# Workshop: Redesigning a Three-Helix Minibinder, One Trial at a Time

Target, a probable zinc-binding domain-containing protein from Betaproteobacteria: MAKKHVLVNPENLHPTNSYGTPDFVKRGYYVDMAFNCKFCGAAQVWSETQQKWWYESAKGDVWTKAVLCRPCRKREQARRAAAREVHLAGLAAKRKNAA

Starting binder, a minibinder of 66 residues: DKEEDEVLEEMFEAFEYIRKNGKFKSEEEAEKIISYFRKRAEKHGSKEAMEILQDLKELLMDIIFN

Folding the sequences together gives this model.
């Protein structure tokens, strides 16, 4: 008897124009995905329920996968946010000067 | 251009608010926020808008699956 897994509902996936079908779509169910964090190497599991939410609710690209642990993901998000803040402040200043 | 800059500002402000406050009522609320910003970002096609959207999805996943 097959082990119960969280099922893929292909109608909920984000449409893609790429040729090819990801393995999880072909098999029709998710399985916990083990990986090591790209930055710190910590062993991680990207669970079936996280994957279902990511691909079906958040409409994540079917070809992307989790690559960072939560702490490294937070650090990178903060780094990008700081850079974006500087960039957007510069754009806002230009608009006020041009008004 | 102007619409792209407005979209970027709106998305950044929403992202920062959620990142700093870190609370969310439900998966349904998260889905609504993502859907709203996906439509805005896709209309304008900005790489930066799509990067913020990606960060927002990751942030919401971490909050939901705490």

The site on the target is mostly helical. It combines a greasy, aromatic patch around Trp53 and Trp54 with a long stretch rich in arginine (Arg70, Arg73, Arg80, Arg84, Arg95), where Leu88 and Leu91 add some oily surface. The binder meets it with three helices, called helix 1, 2 and 3 below. Every structure and every outcome here is computed, not measured, so whether any of these designs really binds is unknown. Each trial changes the best design so far, called the reference, and is compared with it.

1. Problem: Two acids on binder helix 3 are replaced, one by a base and one by an aromatic: E51R and E58Y. What happens to predicted binding?
Solution: It is essentially unchanged, and the reference stays. Glu58 lies against the target's Trp54 and Arg73, and Tyr58 touches the same two residues. Position 51 only grazes Arg84 before and after, while the binder's Glu48 gains a salt bridge to Arg84. The similar contacts at both positions probably explain the similar result.

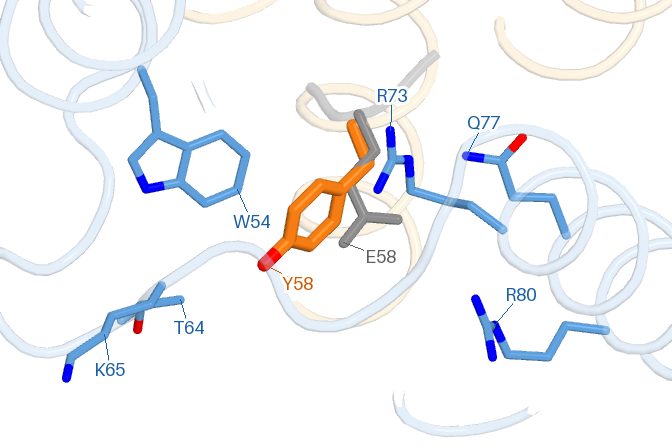
Close-up of E58Y, with the old side chain in gray, the new one in orange and target residues including Trp54, Arg73 and Gln77 in blue. Throughout, dashed lines are the polar contacts of just the one model drawn; the text goes by what most predictions agree on, which may be fewer bonds.

2. Problem: E9Q removes a charge from helix 1, and I52S swaps an oily side chain on helix 3 for a small polar one. Does the model notice?
Solution: Hardly; predicted affinity is about the same, and the reference stays. Glu9 forms a salt bridge with the target's Arg95, which neutral Gln9 cannot keep. Ile52 rests on Arg84, and Ser52 stays in contact there and adds a hydrogen bond. The loss and the gain may roughly offset each other.

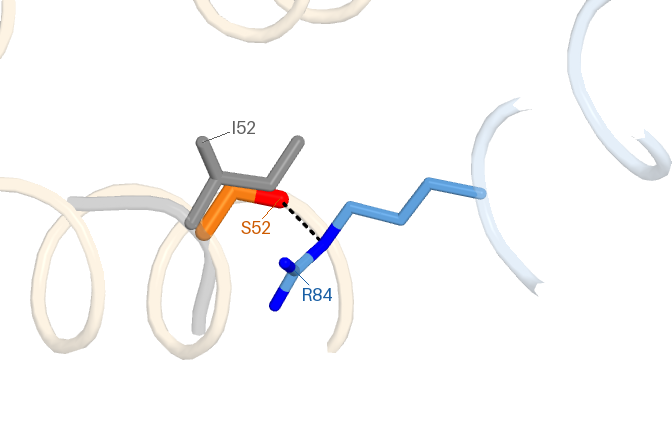
Close-up of I52S beside the target's Arg84.

3. Problem: R38M on helix 2 and D55Y on helix 3 each replace a charged side chain with an uncharged one. Can the interface absorb both?
Solution: The pair is predicted to weaken binding severely, so the reference stays. Arg38 sits on the target's Lys59, while Asp55 forms salt bridges with Arg80 and Arg84. The model gives no reliable placement for the variant, so its new contacts cannot be read. Losing the acid that faces two arginines is a likely contributor, but the changes were not separated.

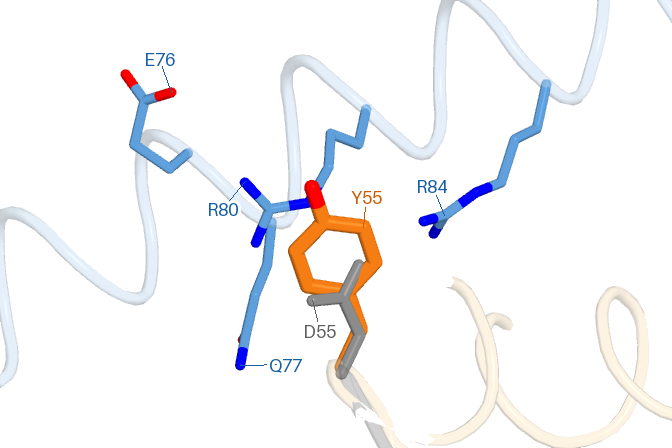
Close-up of D55Y, the variant laid onto the earlier design's pose, near the target's Glu76, Gln77, Arg80 and Arg84.

4. Problem: Two phenylalanines are trimmed, F12V on helix 1 and F65L near the end of helix 3. Is a smaller oily side chain enough?
Solution: Not by the model: predicted binding is reduced, and the reference stays. Phe12 covers Ala81, Arg84, Glu85 and Leu88 on the target, but Val12 reaches only Arg84 and Leu88. Leu65 keeps Gln50 and Trp53 and gives up Thr49. Lost size probably means lost contact, though the trial cannot say which change matters more.

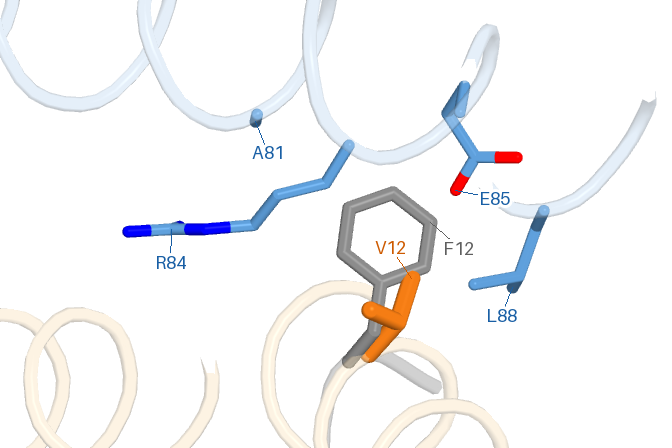
Close-up of F12V with the target's Ala81, Arg84, Glu85 and Leu88.

5. Problem: On helix 1, L8A shortens one side chain and F15G removes another altogether. How does the design fare?
Solution: It is less likely to bind, by the model, and the reference stays. Position 8 has only a light touch on the target's Leu88 with either residue. Phe15 lies on Gln77, and Gly15, with no side chain, has no steady contact. That lost contact may matter, as may glycine's flexibility within a helix.

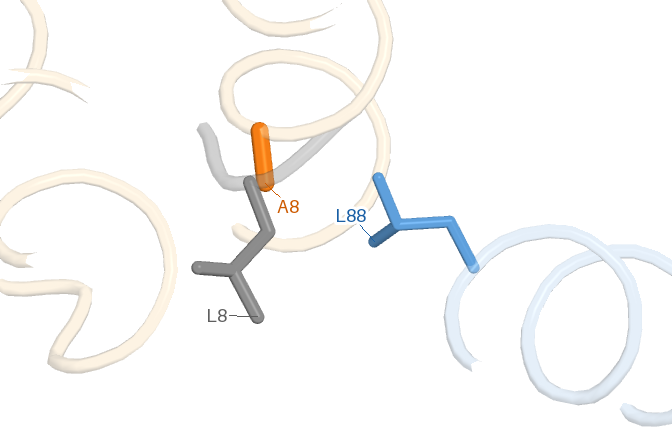
Close-up of L8A with the target's Leu88.

6. Problem: E31W puts a bulky aromatic on helix 2, and M61D puts an acid on helix 3. Does new polar bonding pay for the swap?
Solution: Predicted affinity decreases, and the reference stays. Glu31 has a hydrogen bond to the target's Ser57; Trp31 keeps the contact but not the bond. Met61 rests on Trp53, whereas Asp61 also reaches Gln50 and forms a salt bridge with Arg73. One plausible reading is that a charge beside Trp53 costs more than its new bonds return, but the pair leaves this open.

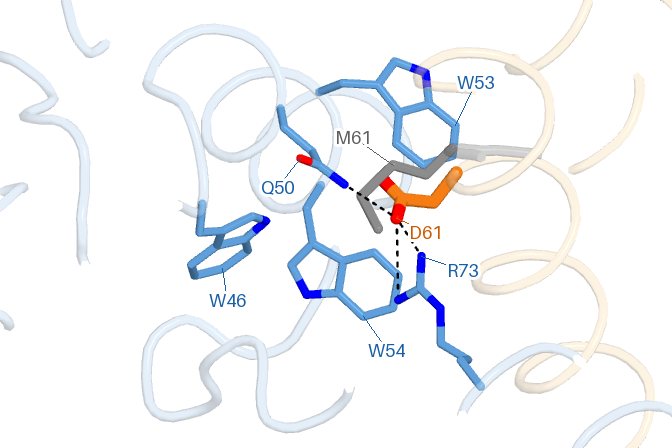
Close-up of M61D with target residues including Gln50, Trp53 and Arg73.

7. Problem: Both changes fall on helix 3: I52Q turns an oily residue polar, and D62W turns an acid into a large aromatic. What does the model make of them?
Solution: Predicted binding is sharply reduced, so the reference stays. Asp62 touches the target's Arg70 and pairs with Arg73. Trp62 covers both arginines but, being uncharged, has no salt bridge to offer. Gln52 merely brushes Arg84, where Ile52 had sat firmly. The lost charge pairing is a reasonable suspect, not a proven one.

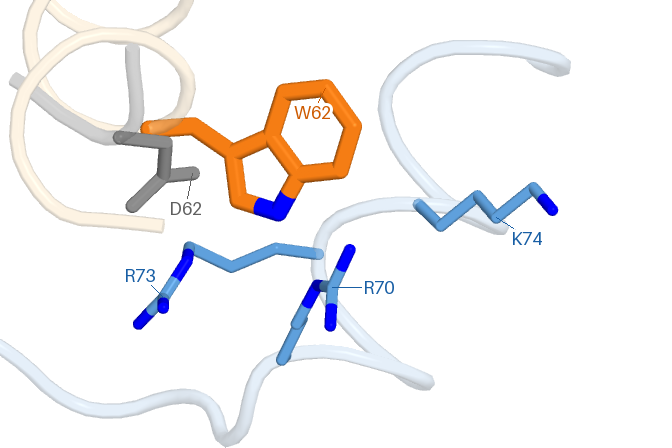
Close-up of D62W with the target's Arg70, Arg73 and Lys74.

8. Problem: L8P places a proline within helix 1, and E27D shortens an acid near the start of helix 2. Is either change harmless?
Solution: Together they are predicted to weaken binding badly, and the reference stays. Leu8 hardly meets the target to begin with, and Pro8 does not meet it steadily. Asp27 loses Glu27's contact with Trp53, and the salt bridges from Asp5 and Glu9 to Arg95 vanish as well. Proline tends to disrupt a helix, which could explain the losses along helix 1.

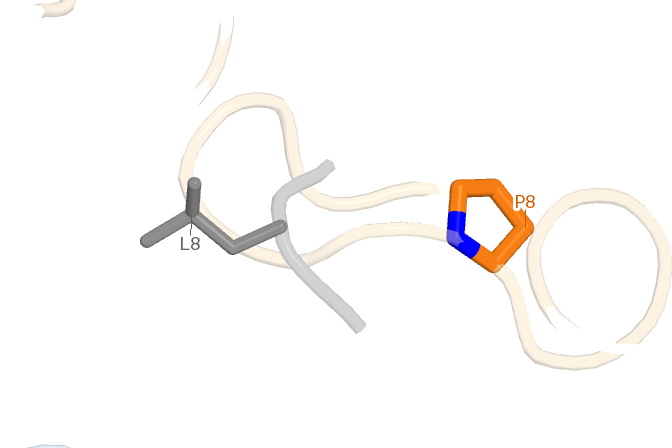
Close-up of L8P, the old binder laid onto the new pose, with no target residue close enough to be drawn.

9. Problem: E27P puts proline near the start of helix 2, and E58W puts the largest aromatic on helix 3. Where does this pair land?
Solution: Predicted binding is improved, and the design with Pro27 and Trp58 becomes the reference. Glu58 touches Trp54 and Arg73 on the target; Trp58 keeps both and adds Trp46, Lys65 and Ala66. Pro27 makes less of Trp53 than Glu27 did. The broad aromatic surface of Trp58 probably helps, although this trial alone does not isolate it.

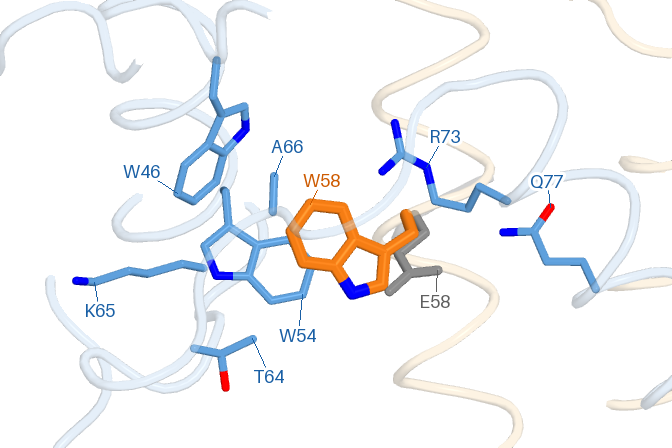
Close-up of E58W with target residues including Trp46, Trp54, Lys65, Ala66 and Arg73.

10. Problem: L8Y enlarges a helix 1 side chain, and L60M exchanges one oily residue for another on helix 3. Does extra reach help?
Solution: The model sees no real change, so the reference stays. Leu8 meets only Leu88, while Tyr8 spreads over Arg84, His87, Leu88 and Leu91. Met60 keeps Leu60's contact with Trp53. Elsewhere, Asp5 loses its salt bridge to Arg95 and Glu48 its hydrogen bond to His87, which may cancel the gain.

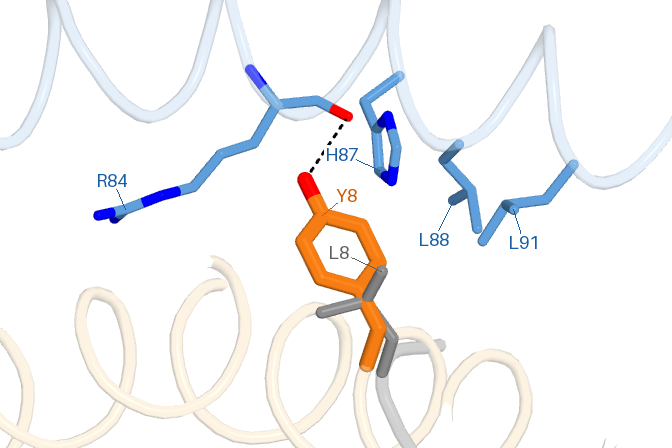
Close-up of L8Y with the target's Arg84, His87, Leu88 and Leu91.

11. Problem: F12Y adds a single hydroxyl on helix 1, and I34R puts a long charged side chain on helix 2. Are the added polar groups useful?
Solution: The variant is far less likely to bind, by the model, and the reference stays. Tyr12 keeps all of Phe12's neighbours and gains hydrogen bonds to the backbone of Ala81 and Glu85. Arg34 bonds to the backbone of Ser57 but loses Ile34's contact with Trp53. Trading an oily residue for a charged one beside a tryptophan is the likelier problem, though that is an inference.

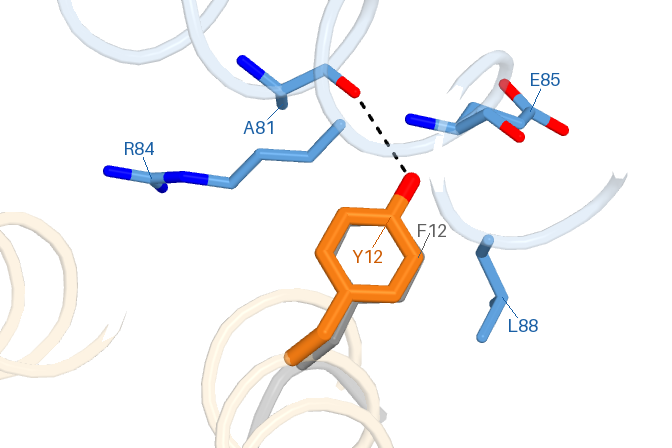
Close-up of F12Y with the target's Ala81, Arg84, Glu85 and Leu88.

12. Problem: E9W replaces an acid on helix 1 with a large aromatic, and A30S adds a small polar group on helix 2. Better, worse or neither?
Solution: Neither; predicted affinity holds steady, and the reference stays. In the reference, Glu9 just brushes the target's Leu88, and Trp9 settles firmly on it. Position 30 has a slight touch on Trp53 either way. Phe15 loses Gln77 and Glu31 loses Ser57, so the gain at Leu88 may be spent elsewhere.

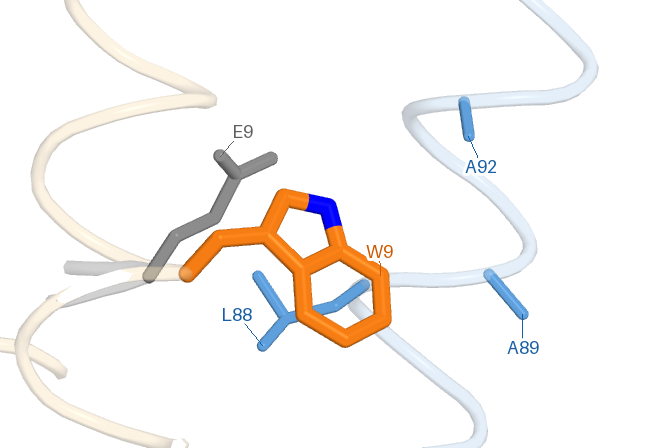
Close-up of E9W with the target's Leu88, Ala89 and Ala92.

13. Problem: Helix 3 receives two aromatics, D55W in place of an acid and M61F in place of a flexible oily residue. Does more ring surface help here?
Solution: No, predicted binding is reduced, and the reference stays. Trp55 lies on Glu76, Gln77 and Arg80, but the salt bridges from Asp55 to Arg80 and Arg84 are gone. Phe61 keeps Gln50 and Trp53, gains Arg73 and loses Trp46. The missing negative charge among arginines probably counts against the variant, with Phe61's share unknown.

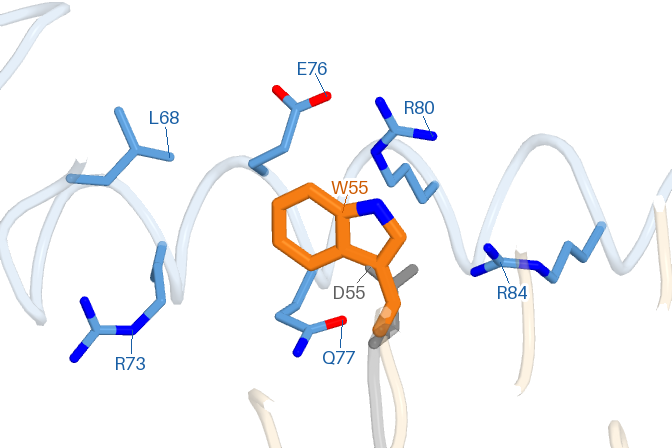
Close-up of D55W with target residues including Glu76, Gln77, Arg80 and Arg84.

14. Problem: D1N neutralizes the binder's first residue, and R38S cuts a long basic side chain on helix 2 to a stub. Are these positions doing much?
Solution: Apparently not, since predicted binding is unchanged and the reference stays. Residue 1 has no steady contact with the target in either form. Arg38 only skims Ala58 and Lys59 in the reference, and Ser38 is too short to keep even that. With so little contact at stake, a flat result is unsurprising.

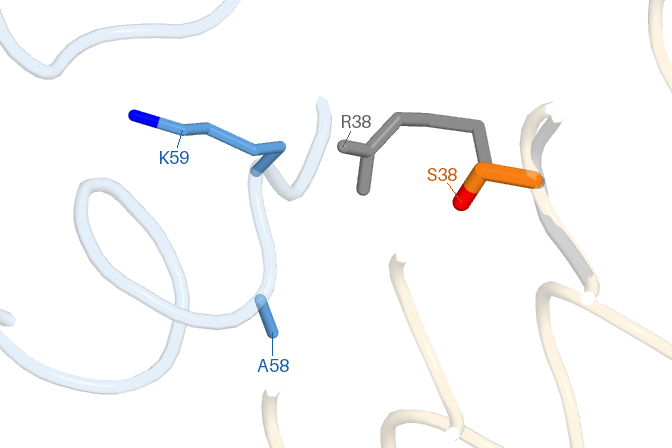
Close-up of R38S with the target's Ala58 and Lys59.

15. Problem: On helix 3, K57M trades a charge for a flexible oily side chain, and I64V trims a methyl-sized piece. Does losing the lysine hurt?
Solution: On the contrary, the pair is predicted to strengthen binding, and the design with Met57 and Val64 becomes the reference. Lys57 has hydrogen bonds to the backbone of Ala58 and Lys59; Met57 gives them up but stays against Trp54 and Ala58. Val64 loses Ile64's contact with Trp53, while Pro27's backbone gains a hydrogen bond to Trp53. An oily side chain may simply suit Trp54 better, but the credit cannot be divided.

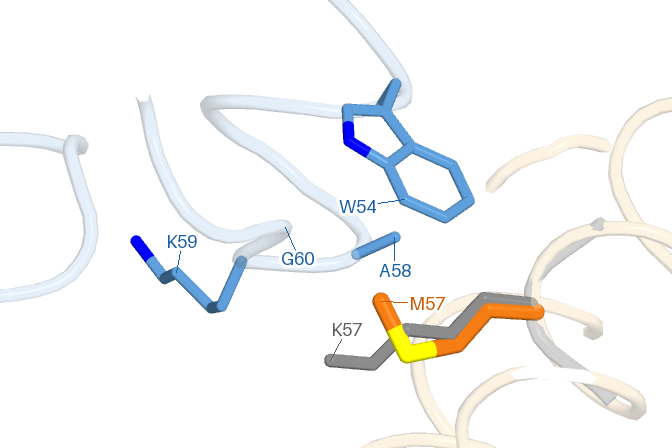
Close-up of K57M with the target's Trp54, Ala58, Lys59 and Gly60.

16. Problem: E42Q neutralizes an acid on helix 2, and W58V shrinks the large aromatic on helix 3. How much does that ring surface matter?
Solution: Predicted affinity decreases, and the reference stays. Trp58 spans Trp46, Trp54, Lys65, Ala66 and Arg73, while Val58 holds only Trp54 and Arg73. Position 42 hardly meets His14 in either form. The smaller side chain at 58 is therefore the likelier cause.

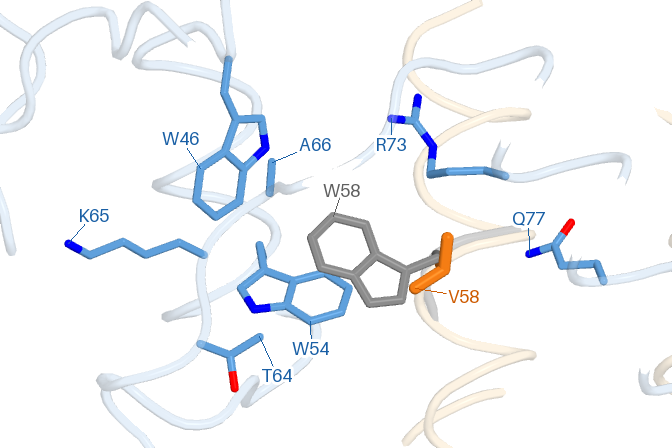
Close-up of W58V with target residues including Trp46, Trp54, Lys65, Ala66 and Arg73.

The best design overall is the one reached with K57M and I64V, which also carries E27P and E58W. It is predicted to bind far better than the starting design, and its modelled interface is confident.

Final binder: DKEEDEVLEEMFEAFEYIRKNGKFKSPEEAEKIISYFRKRAEKHGSKEAMEILQDLMWLLMDIVFN

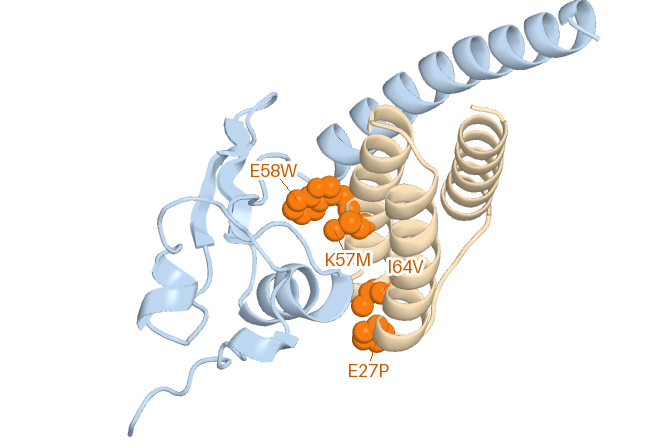
The whole final complex, with the target in pale blue, the binder in pale orange and the side chains that differ from the start as orange spheres.

What does this target want from a binder? The predictions favor a large aromatic at position 58, where tryptophan spans Trp46, Trp54 and Arg73; tyrosine there did no better than the original glutamate, and valine came with a loss. Beside it, they favor an uncharged, flexible methionine at 57. They also favor keeping methionine at 61 and isoleucine at 34, both against Trp53, since every pair that altered either one fared worse.

Facing the arginines, the predictions favor short acids: Asp55 near Arg80 and Arg84, and Asp62 near Arg73. Aromatics at these positions appeared only in losing pairs, even when they touched the same arginines. On helix 1, phenylalanine at 12 looks worth keeping, as both valine and tyrosine came with losses, though never alone.

Other positions look forgiving. Position 9 accepted glutamine and tryptophan, and position 38 accepted serine, with no predicted change. Proline depends on its place: it was part of a gain near the start of helix 2 and part of a large loss within helix 1. The main things to avoid, then, are charge against the tryptophans, lost acids among the arginines, and shrunken side chains where the contact is broad. Because the changes came in pairs, these remain leanings of the model, best tested one change at a time.